# An antibody Fv against a helical face of antibiotic biosynthesis monooxygenase

A glutamate projects from a helix of antibiotic biosynthesis monooxygenase, a protein from Pseudomonadota, into the heavy-chain loops of a designed antibody Fv. All structures and outcomes described here are computed predictions, not experimental measurements.

Target sequence: MSQPTTRRSIYRIDRFNVPAKALAAFMERLHLTQRLLDKLPGCRQNLVLTQPDLAGEYNVMTVVEWSHESHFAAAKAVMQARYAQERFDPAAFMQQLGVQADLGTYRHV

Starting design: VH: QVQLQESGPGLVKPSQTLSLTCSFSGFSSSDEYYAIGWIRQPSGKGLEWLAHIYSQGTEYYNPSLKSRLTISKDTSKNQVSLKITSVTAADTAVYFCAHRYVYKGGLDYWGQGTLVTVSS VL: DIQMTQSTSSLSASVGDRVTITCRASQSVFDSLNWYQQKPGKAVKLLIYYADFLASGVPSRFSGSGSGTDYTLTISSLQQEDFATYFCQQNLNRPSTFGQGTKLEIK

Co-folded model of the target and the binder:
């Protein structure tokens, strides 16, 4: 069976508190990541959003919809392998820029 | 219309500090996420990335030259400056500044370049 | 550092020819590969970014392809204004690095 008869999307929704000085550098890395995700199987939506009024804690949000959990798992593996080959450490990158992240995985109700 | 123009001393003596300025204009206010970078090309050789500074001030340097390089931004003058300390003949090159919009991966606008000669 | 190699330093062609220029990276660059054109006495012009996206205002006869370590710029039907030097750039890892260039000359 190639697909279940009941399809459920997985949403990865991440929120970031990005210091003003770091915005352009952070958005550049984020854009690189999002462009890769766009090319992966099962990616249905890929949004990068900003909060135009910075009154809230989080000023950047990403929303990525995967058509199936298996595509989401495969995408995580691809990203981990890519970061290893680049010698890129996302946690160190965010620490250096002063970025705080709230990562989440959601399903339809 | 986006424009960038380099200015520099033309001639610098060995061991001195080379100072370069990139003046820019014509950026859309809605595209405030960009970087200004410096690239050089010695005669008959390839292009070498030196440094860039993001519109909000974060700086990155070529590791091979990092101890000699300083990039800075003067927002009141729409200028980005690069200093290279302790120059030698190896620093003789055409120096370019270039703009990169962070949502596009390439250097979309370049200055015409300025020749700097380090004379022994 | 990631080394970028353009195996052909000079290439002769005629108007109307299909031209390909290649670029090889010393390790995978995951489509973080740009192509530029420089005409004598003119500013460098971005042609292709992220391996295969056409930059704004660039004629559709230009295209990019490739993946991993091997990338190609193609001009489908060479025009008089296309005689220039072409170089690739990886922007995956710092320092960003460039190929040495391929000069396209009139035959």
């Amino acid at each position: 069976m190639s697909q279940p008869t009941t399809r459920r999307s997985i949403y990865r929704i991440d929120r970031f508190n990005v210091p003003a000085k770091a915005l352009a550098a952070f958005m550049e890395r984020l854009h690189l990541t999002q462009r890769l995700l766009d090319k992966l199987p099962g990616c249905r939506q890929n949004l990068v959003l900003t909060q135009p009024d910075l009154a809230g804690e989080y000023n950047v949000m990403t929303v990525v919809e995967w058509s199936h959990e298996s595509h989401f798992a495969a995408a995580k593996a691809v990203m981990q392998a890519r970061y290893a080959q680049e010698r890129f450490d996302p946690a160190a990158f965010m620490q250096q820029l002063g970025v705080q992240a709230d990562l989440g995985t959601y399903r339809h109700v | 219309q986006v424009q960038l123009q380099e200015s520099g001393p033309g001639l610098v003596k060995p061991s001195q500090t080379l100072s370069l300025t990139c003046s820019f204009s014509g950026f859309s206010s809605s595209d405030e996420y960009y970087a200004i970078g410096w690239i050089r090309q010695p005669s008959g050789k390839g292009l070498e990335w030196l440094a860039h500074i993001y519109s909000q001030g974060t700086e990155y340097y070529n590791p091979s030259l990092k101890s000699r390089l300083t990039i800075s931004k003067d927002t009141s003058k729409n200028q980005v400056s690069l200093k290279i300390t302790s120059v030698t003949a190896a620093d003789t090159a055409v120096y370019f500044c270039a703009h990169r919009y962070v949502y596009k991966g390439g250097l979309d606008y370049w200055g015409q370049g300025t020749l700097v000669t380090v004379s022994s | 550092d990631i080394q970028m190699t353009q195996s052909t330093s000079s290439l002769s062609a005629s108007v109307g020819d299909r031209v390909t220029i290649t670029c090889r990276a010393s390790q995978s660059v995951f489509d973080s590969l740009n192509w530029y054109q420089q005409k004598p006495g003119k500013a460098v012009k971005l042609l292709i970014y992220y391996a295969d996206f056409l930059a704004s205002g660039v004629p559709s006869r230009f295209s990019g392809s490739g993946s991993g370590t091997d990338y190609t710029l193609t001009i489908s039907s060479l025009q008089q204004e296309d005689f220039a030097t072409y170089f690739c750039q990886q922007n995956l890892n710092r320092p960003s690095t460039f190929g040495q260039g391929t000069k396209l000359e009139i035959k």

Numbering is sequential along each chain. Binder residues carry the prefix VH or VL, and residues without one belong to the target.

The glutamate, E28, forms a salt bridge with VH R100 and a hydrogen bond with VH Y54. Around it, VH covers the helical stretch from A20 to R35. VL meets H31, L32, R35 and K39, along with a second patch at R82, Q85 and E86. Each step makes one or more replacements in the incumbent, the best design so far, and is judged against it.

## 1. VL F53W

Modeling suggests that, upon VL F53W, the binder loses affinity for the target. In CDR-L2, phenylalanine only grazes R35, and the larger indole does no more. Hydrogen bonds appear elsewhere, from VL F30 to R82 and VL N93 to E86, so the contacts do not explain the loss. The starting design remains the incumbent.

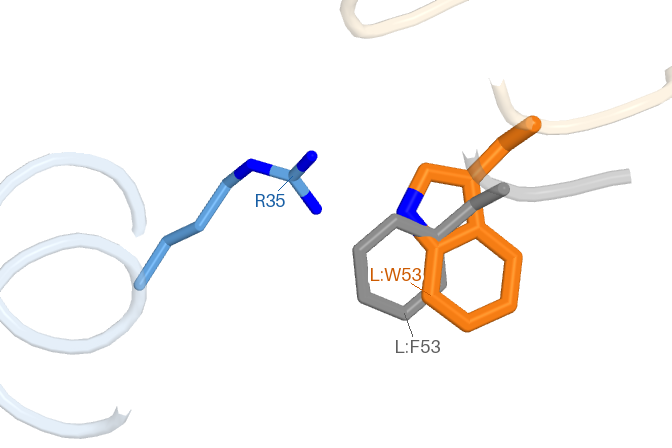
VL F53W beside R35, with the old side chain in gray, the new one in orange and target residues in blue. The close-ups each come from a single predicted structure, whose polar contacts are dashed; some don't hold up in repeat predictions, and the text doesn't count them.

## 2. VL L92S

The prediction for VL L92S is affinity-reducing. This CDR-L3 leucine rests against E86, whereas serine gives up that contact and hydrogen-bonds to R82. A hydrogen bond that must compete with water may be poor compensation for the lost packing. Leucine stays.

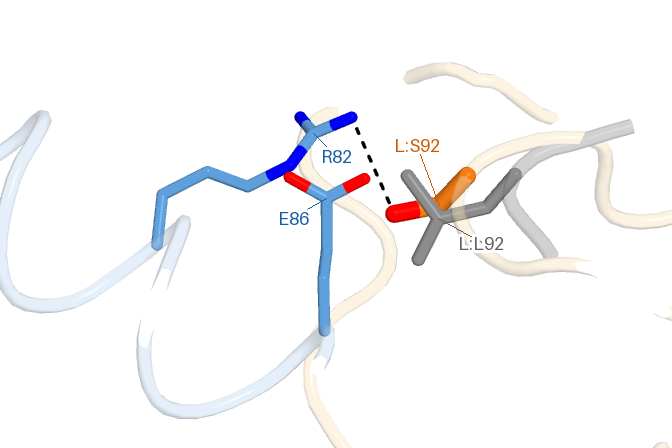
VL L92S with target residues R82 and E86.

## 3. VH Y54W + VL L92N

With VH Y54W + VL L92N installed, the Fv is expected to be a far inferior binder. In the incumbent, the CDR-H2 tyrosine lies across A24, A25 and E28 and hydrogen-bonds to the glutamate, while the leucine meets E86. The variant cannot be placed reliably on the target. Tryptophan lacks the hydroxyl and asparagine lacks leucine's nonpolar surface, but this step cannot divide the blame. Neither is kept.

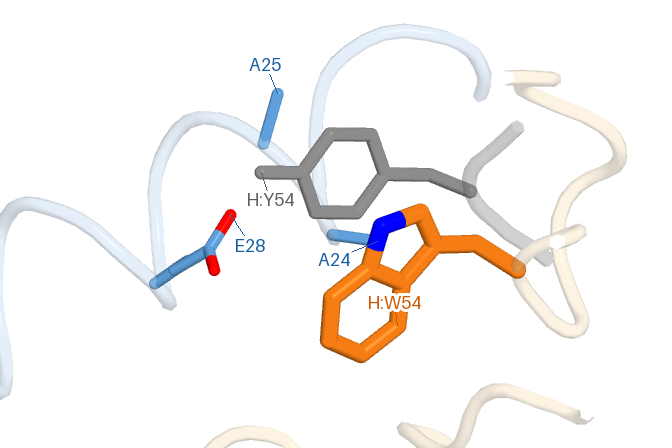
VH Y54W with target residues A24, A25 and E28.

## 4. VH Y54M

Modeling suggests that VH Y54M costs the binder much of its affinity. No dependable bound arrangement emerges, so there are no new contacts to inspect. Flexible methionine offers neither a flat ring to lay over A24 and A25 nor a donor for E28, and both losses plausibly matter. The incumbent stands.

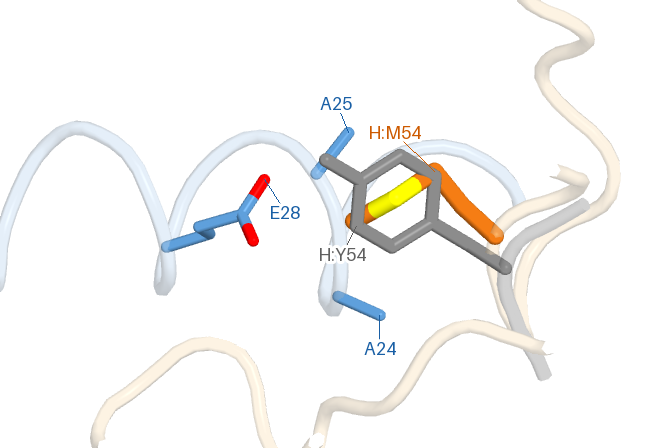
VH Y54M, laid onto the earlier design's pose, beside A24, A25 and E28.

## 5. VH T58L

VH T58L is predicted to be affinity-enhancing. Threonine at this CDR-H2 position hydrogen-bonds to the backbone of K21 and touches A25, while leucine settles against K21 and A22. The methylenes of a lysine and the methyl of an alanine offer nonpolar surface, and covering it appears to be worth more than the hydrogen bond. This variant becomes the incumbent.

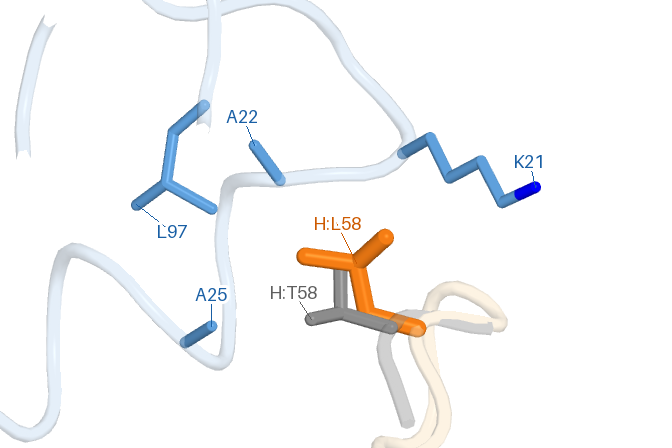
VH T58L among K21, A22, A25 and L97.

## 6. VL D31R

With VL D31R in place, the Fv is expected to bind far more weakly. The CDR-L1 aspartate forms a salt bridge with K39, and the arginine variant has no well-defined position on the target. Reversing the charge removes that pairing and would bring two cations together, a likely cause of the loss. Aspartate is retained.

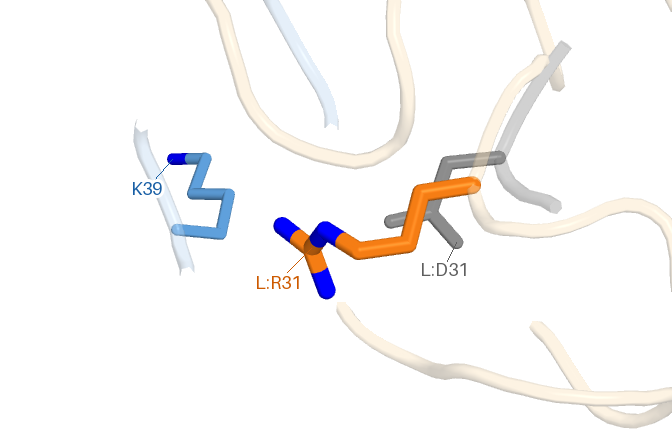
VL D31R and target residue K39.

## 7. VH S55D

Modeling suggests that, upon VH S55D, the binder retains about the same affinity. Serine and aspartate alike only brush A24 from CDR-H2, and the new charge finds no partner. VH L58 slips away from A22 at no evident cost. The incumbent keeps its serine.

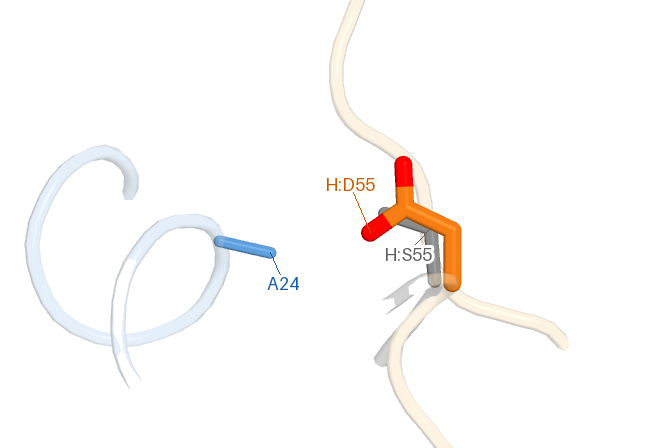
VH S55D next to A24.

## 8. VL F53D

The computed effect of VL F53D is affinity-enhancing. Where phenylalanine scarcely reaches R35, aspartate forms a salt bridge with it. The backbone of VH Y103 loses its hydrogen bond to R35 and gains one to H31, and packing is added between VH Y103 and M27 and between VL Y50 and H31.

Read alongside the tryptophan of step 1, this suggests that the position rewards complementary charge over aromatic bulk. VL D53 joins VH L58 in the incumbent.

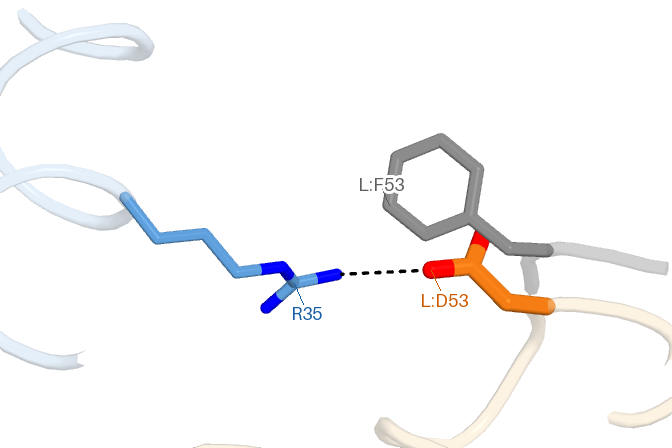
VL F53D and target residue R35.

## 9. VH Y54D

With VH Y54D installed, the Fv is predicted to be an inferior binder. Aspartate keeps the contact with A24 but loses A25 and E28, including the hydrogen bond. It is probably too short, and its charge is ill suited to a neighboring glutamate. VH Y103 and VL Y50 also lose interactions with H31, and a new salt bridge from VL D52 to K39 does not make up the difference. Tyrosine stays.

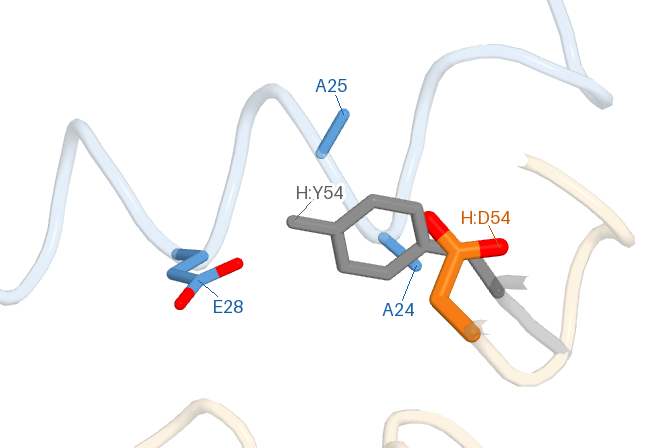
VH Y54D beside A24, A25 and E28.

## 10. VH V102H

Modeling indicates that the binder loses affinity upon VH V102H. The CDR-H3 valine sits against E28. Histidine reaches both E28 and M27, but the adjacent VH Y103 loses its own contact with M27. The imidazole may simply displace a better partner for the methionine. Valine is retained.

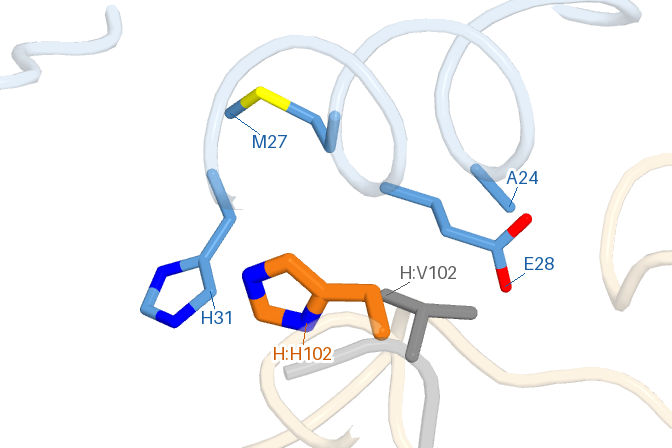
VH V102H among A24, M27, E28 and H31.

## 11. VH L58F

The prediction for VH L58F is roughly affinity-neutral. Phenylalanine keeps leucine's contacts with K21 and A22 and extends to Q96 and L97. Other contacts appear, including VH Q56 with A20 and VH Y60 with Q96, while VL Y50 leaves H31. Leucine seems already to supply most of the useful packing, and it stays in the incumbent.

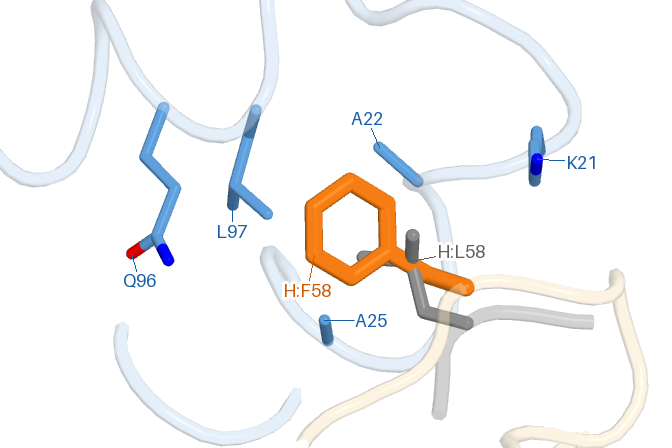
VH L58F with K21, A22, A25, Q96 and L97.

## 12. VH S55V + VH Q56Y

With VH S55V + VH Q56Y installed, the Fv is expected to be a superior binder. Valine, like serine, only skims A24. Next to it in CDR-H2, tyrosine keeps glutamine's contact with K21 and adds L23, while VL Y50 picks up L32. An aromatic ring against leucine is a plausible source of the gain, although neither replacement is tested alone. Both pass into the incumbent.

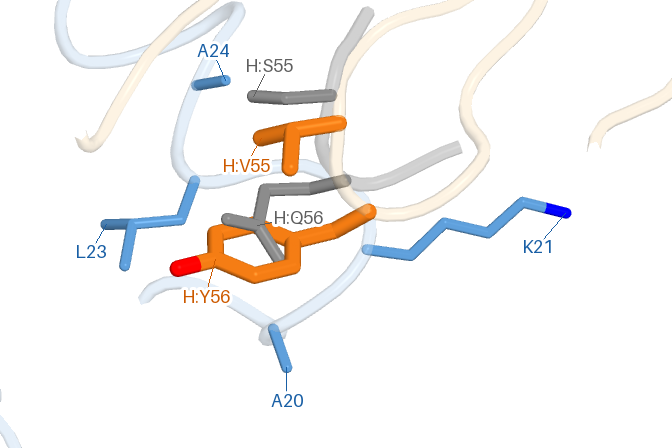
VH S55V + VH Q56Y beside A20, K21, L23 and A24.

## 13. VH Y54L

Modeling suggests a large loss of affinity upon VH Y54L. The tyrosine's contacts with A24, A25 and E28 give way to a complex too uncertain to interpret. As with methionine, hydrophobic character alone appears insufficient. None of the substitutes tried here combines a ring with a hydroxyl for E28, which may be why all fall short. The incumbent is unchanged.

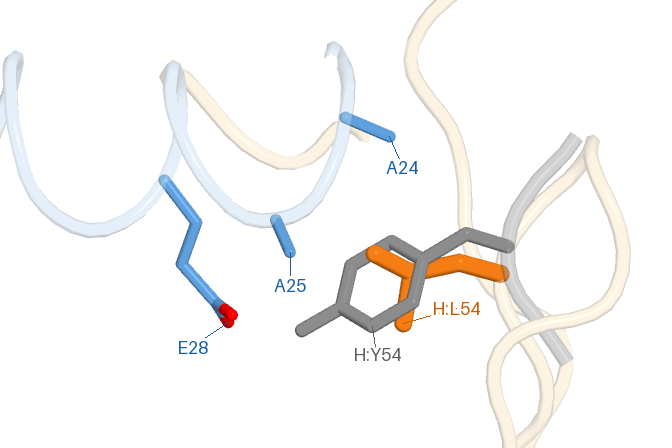
VH Y54L with target residues A24, A25 and E28.

## 14. VH V55F

VH V55F is predicted to be strongly affinity-reducing. Valine has only a glancing contact with A24, and phenylalanine makes no lasting one with the target. VH Y56 shifts from L23 to A20 and VL F30 leaves E86, although VH V102 gains A24 and VL N93 gains E86. The bulky ring may disturb its loop, but these exchanges do not fully explain so large a loss. Valine stays.

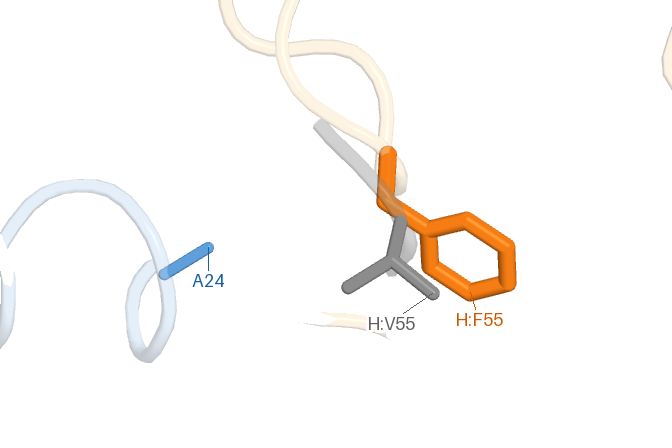
VH V55F and target residue A24.

## 15. VH Y33G + VH L58V

With VH Y33G + VH L58V in place, the Fv is expected to be a much poorer binder. The CDR-H1 tyrosine covers L23, A24 and M27, whereas glycine hardly reaches A24. Valine meets A22 and A25 in place of leucine's K21. VH Y103 and VL Y50 also lose interactions around M27 and H31, though VH V102 gains A24 and VL D52 pairs with R35. Removal of the ring is the likelier cause, but the replacements are not separated. Neither is kept.

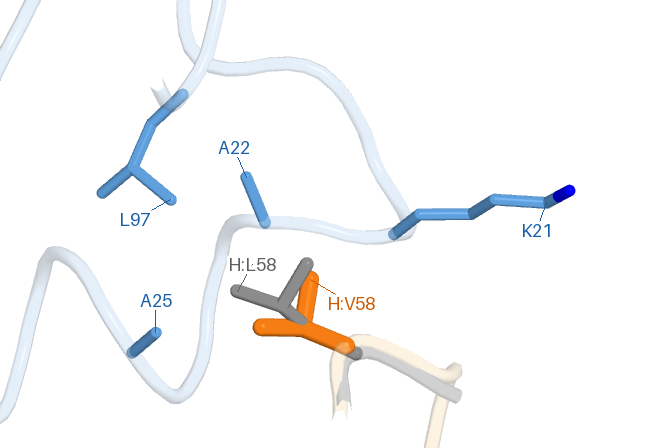
VH L58V among K21, A22, A25 and L97.

## The final design

The best of the series is the incumbent from step 12, which carries VH S55V + VH Q56Y + VH T58L + VL F53D. It is predicted to bind far better than the starting design, and its interface is modeled with confidence.

Final design: VH: QVQLQESGPGLVKPSQTLSLTCSFSGFSSSDEYYAIGWIRQPSGKGLEWLAHIYVYGLEYYNPSLKSRLTISKDTSKNQVSLKITSVTAADTAVYFCAHRYVYKGGLDYWGQGTLVTVSS VL: DIQMTQSTSSLSASVGDRVTITCRASQSVFDSLNWYQQKPGKAVKLLIYYADDLASGVPSRFSGSGSGTDYTLTISSLQQEDFATYFCQQNLNRPSTFGQGTKLEIK

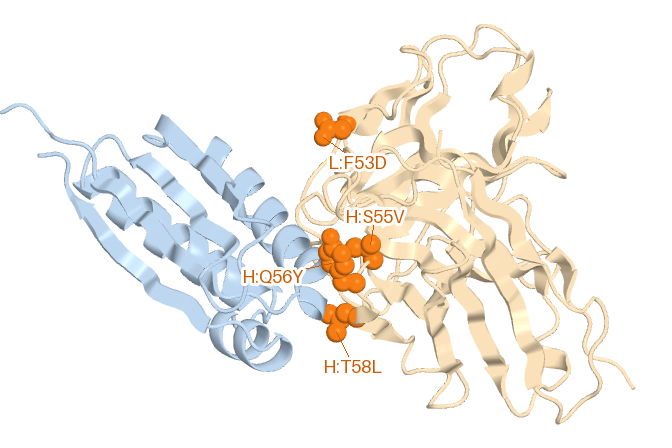
The whole final complex, with the target in pale blue, the binder in pale orange and the side chains that differ from the start as orange spheres.

## What this target wants from a binder

The predictions favor an interface centered on E28, with tyrosine at VH 54 supplying both packing and a hydrogen bond. VH R100, VH Y103 and VL Y50 also line this helix, though none is varied. Toward K21 and L23, the preference is for substantial nonpolar side chains: leucine or phenylalanine at VH 58 and, on the evidence of paired replacements only, tyrosines at VH 33 and VH 56. On the light-chain side, the predictions favor aspartates at VL 53 and VL 31, facing R35 and K39, and leucine over serine at VL 92, against E86.

They disfavor replacing VH Y54, setting a positive charge opposite K39, and adding bulk in the form of tryptophan at VL 53, phenylalanine at VH 55 or histidine at VH 102. A side chain that touches more of the target does not necessarily raise predicted affinity, particularly when a neighbor loses its own contact in exchange.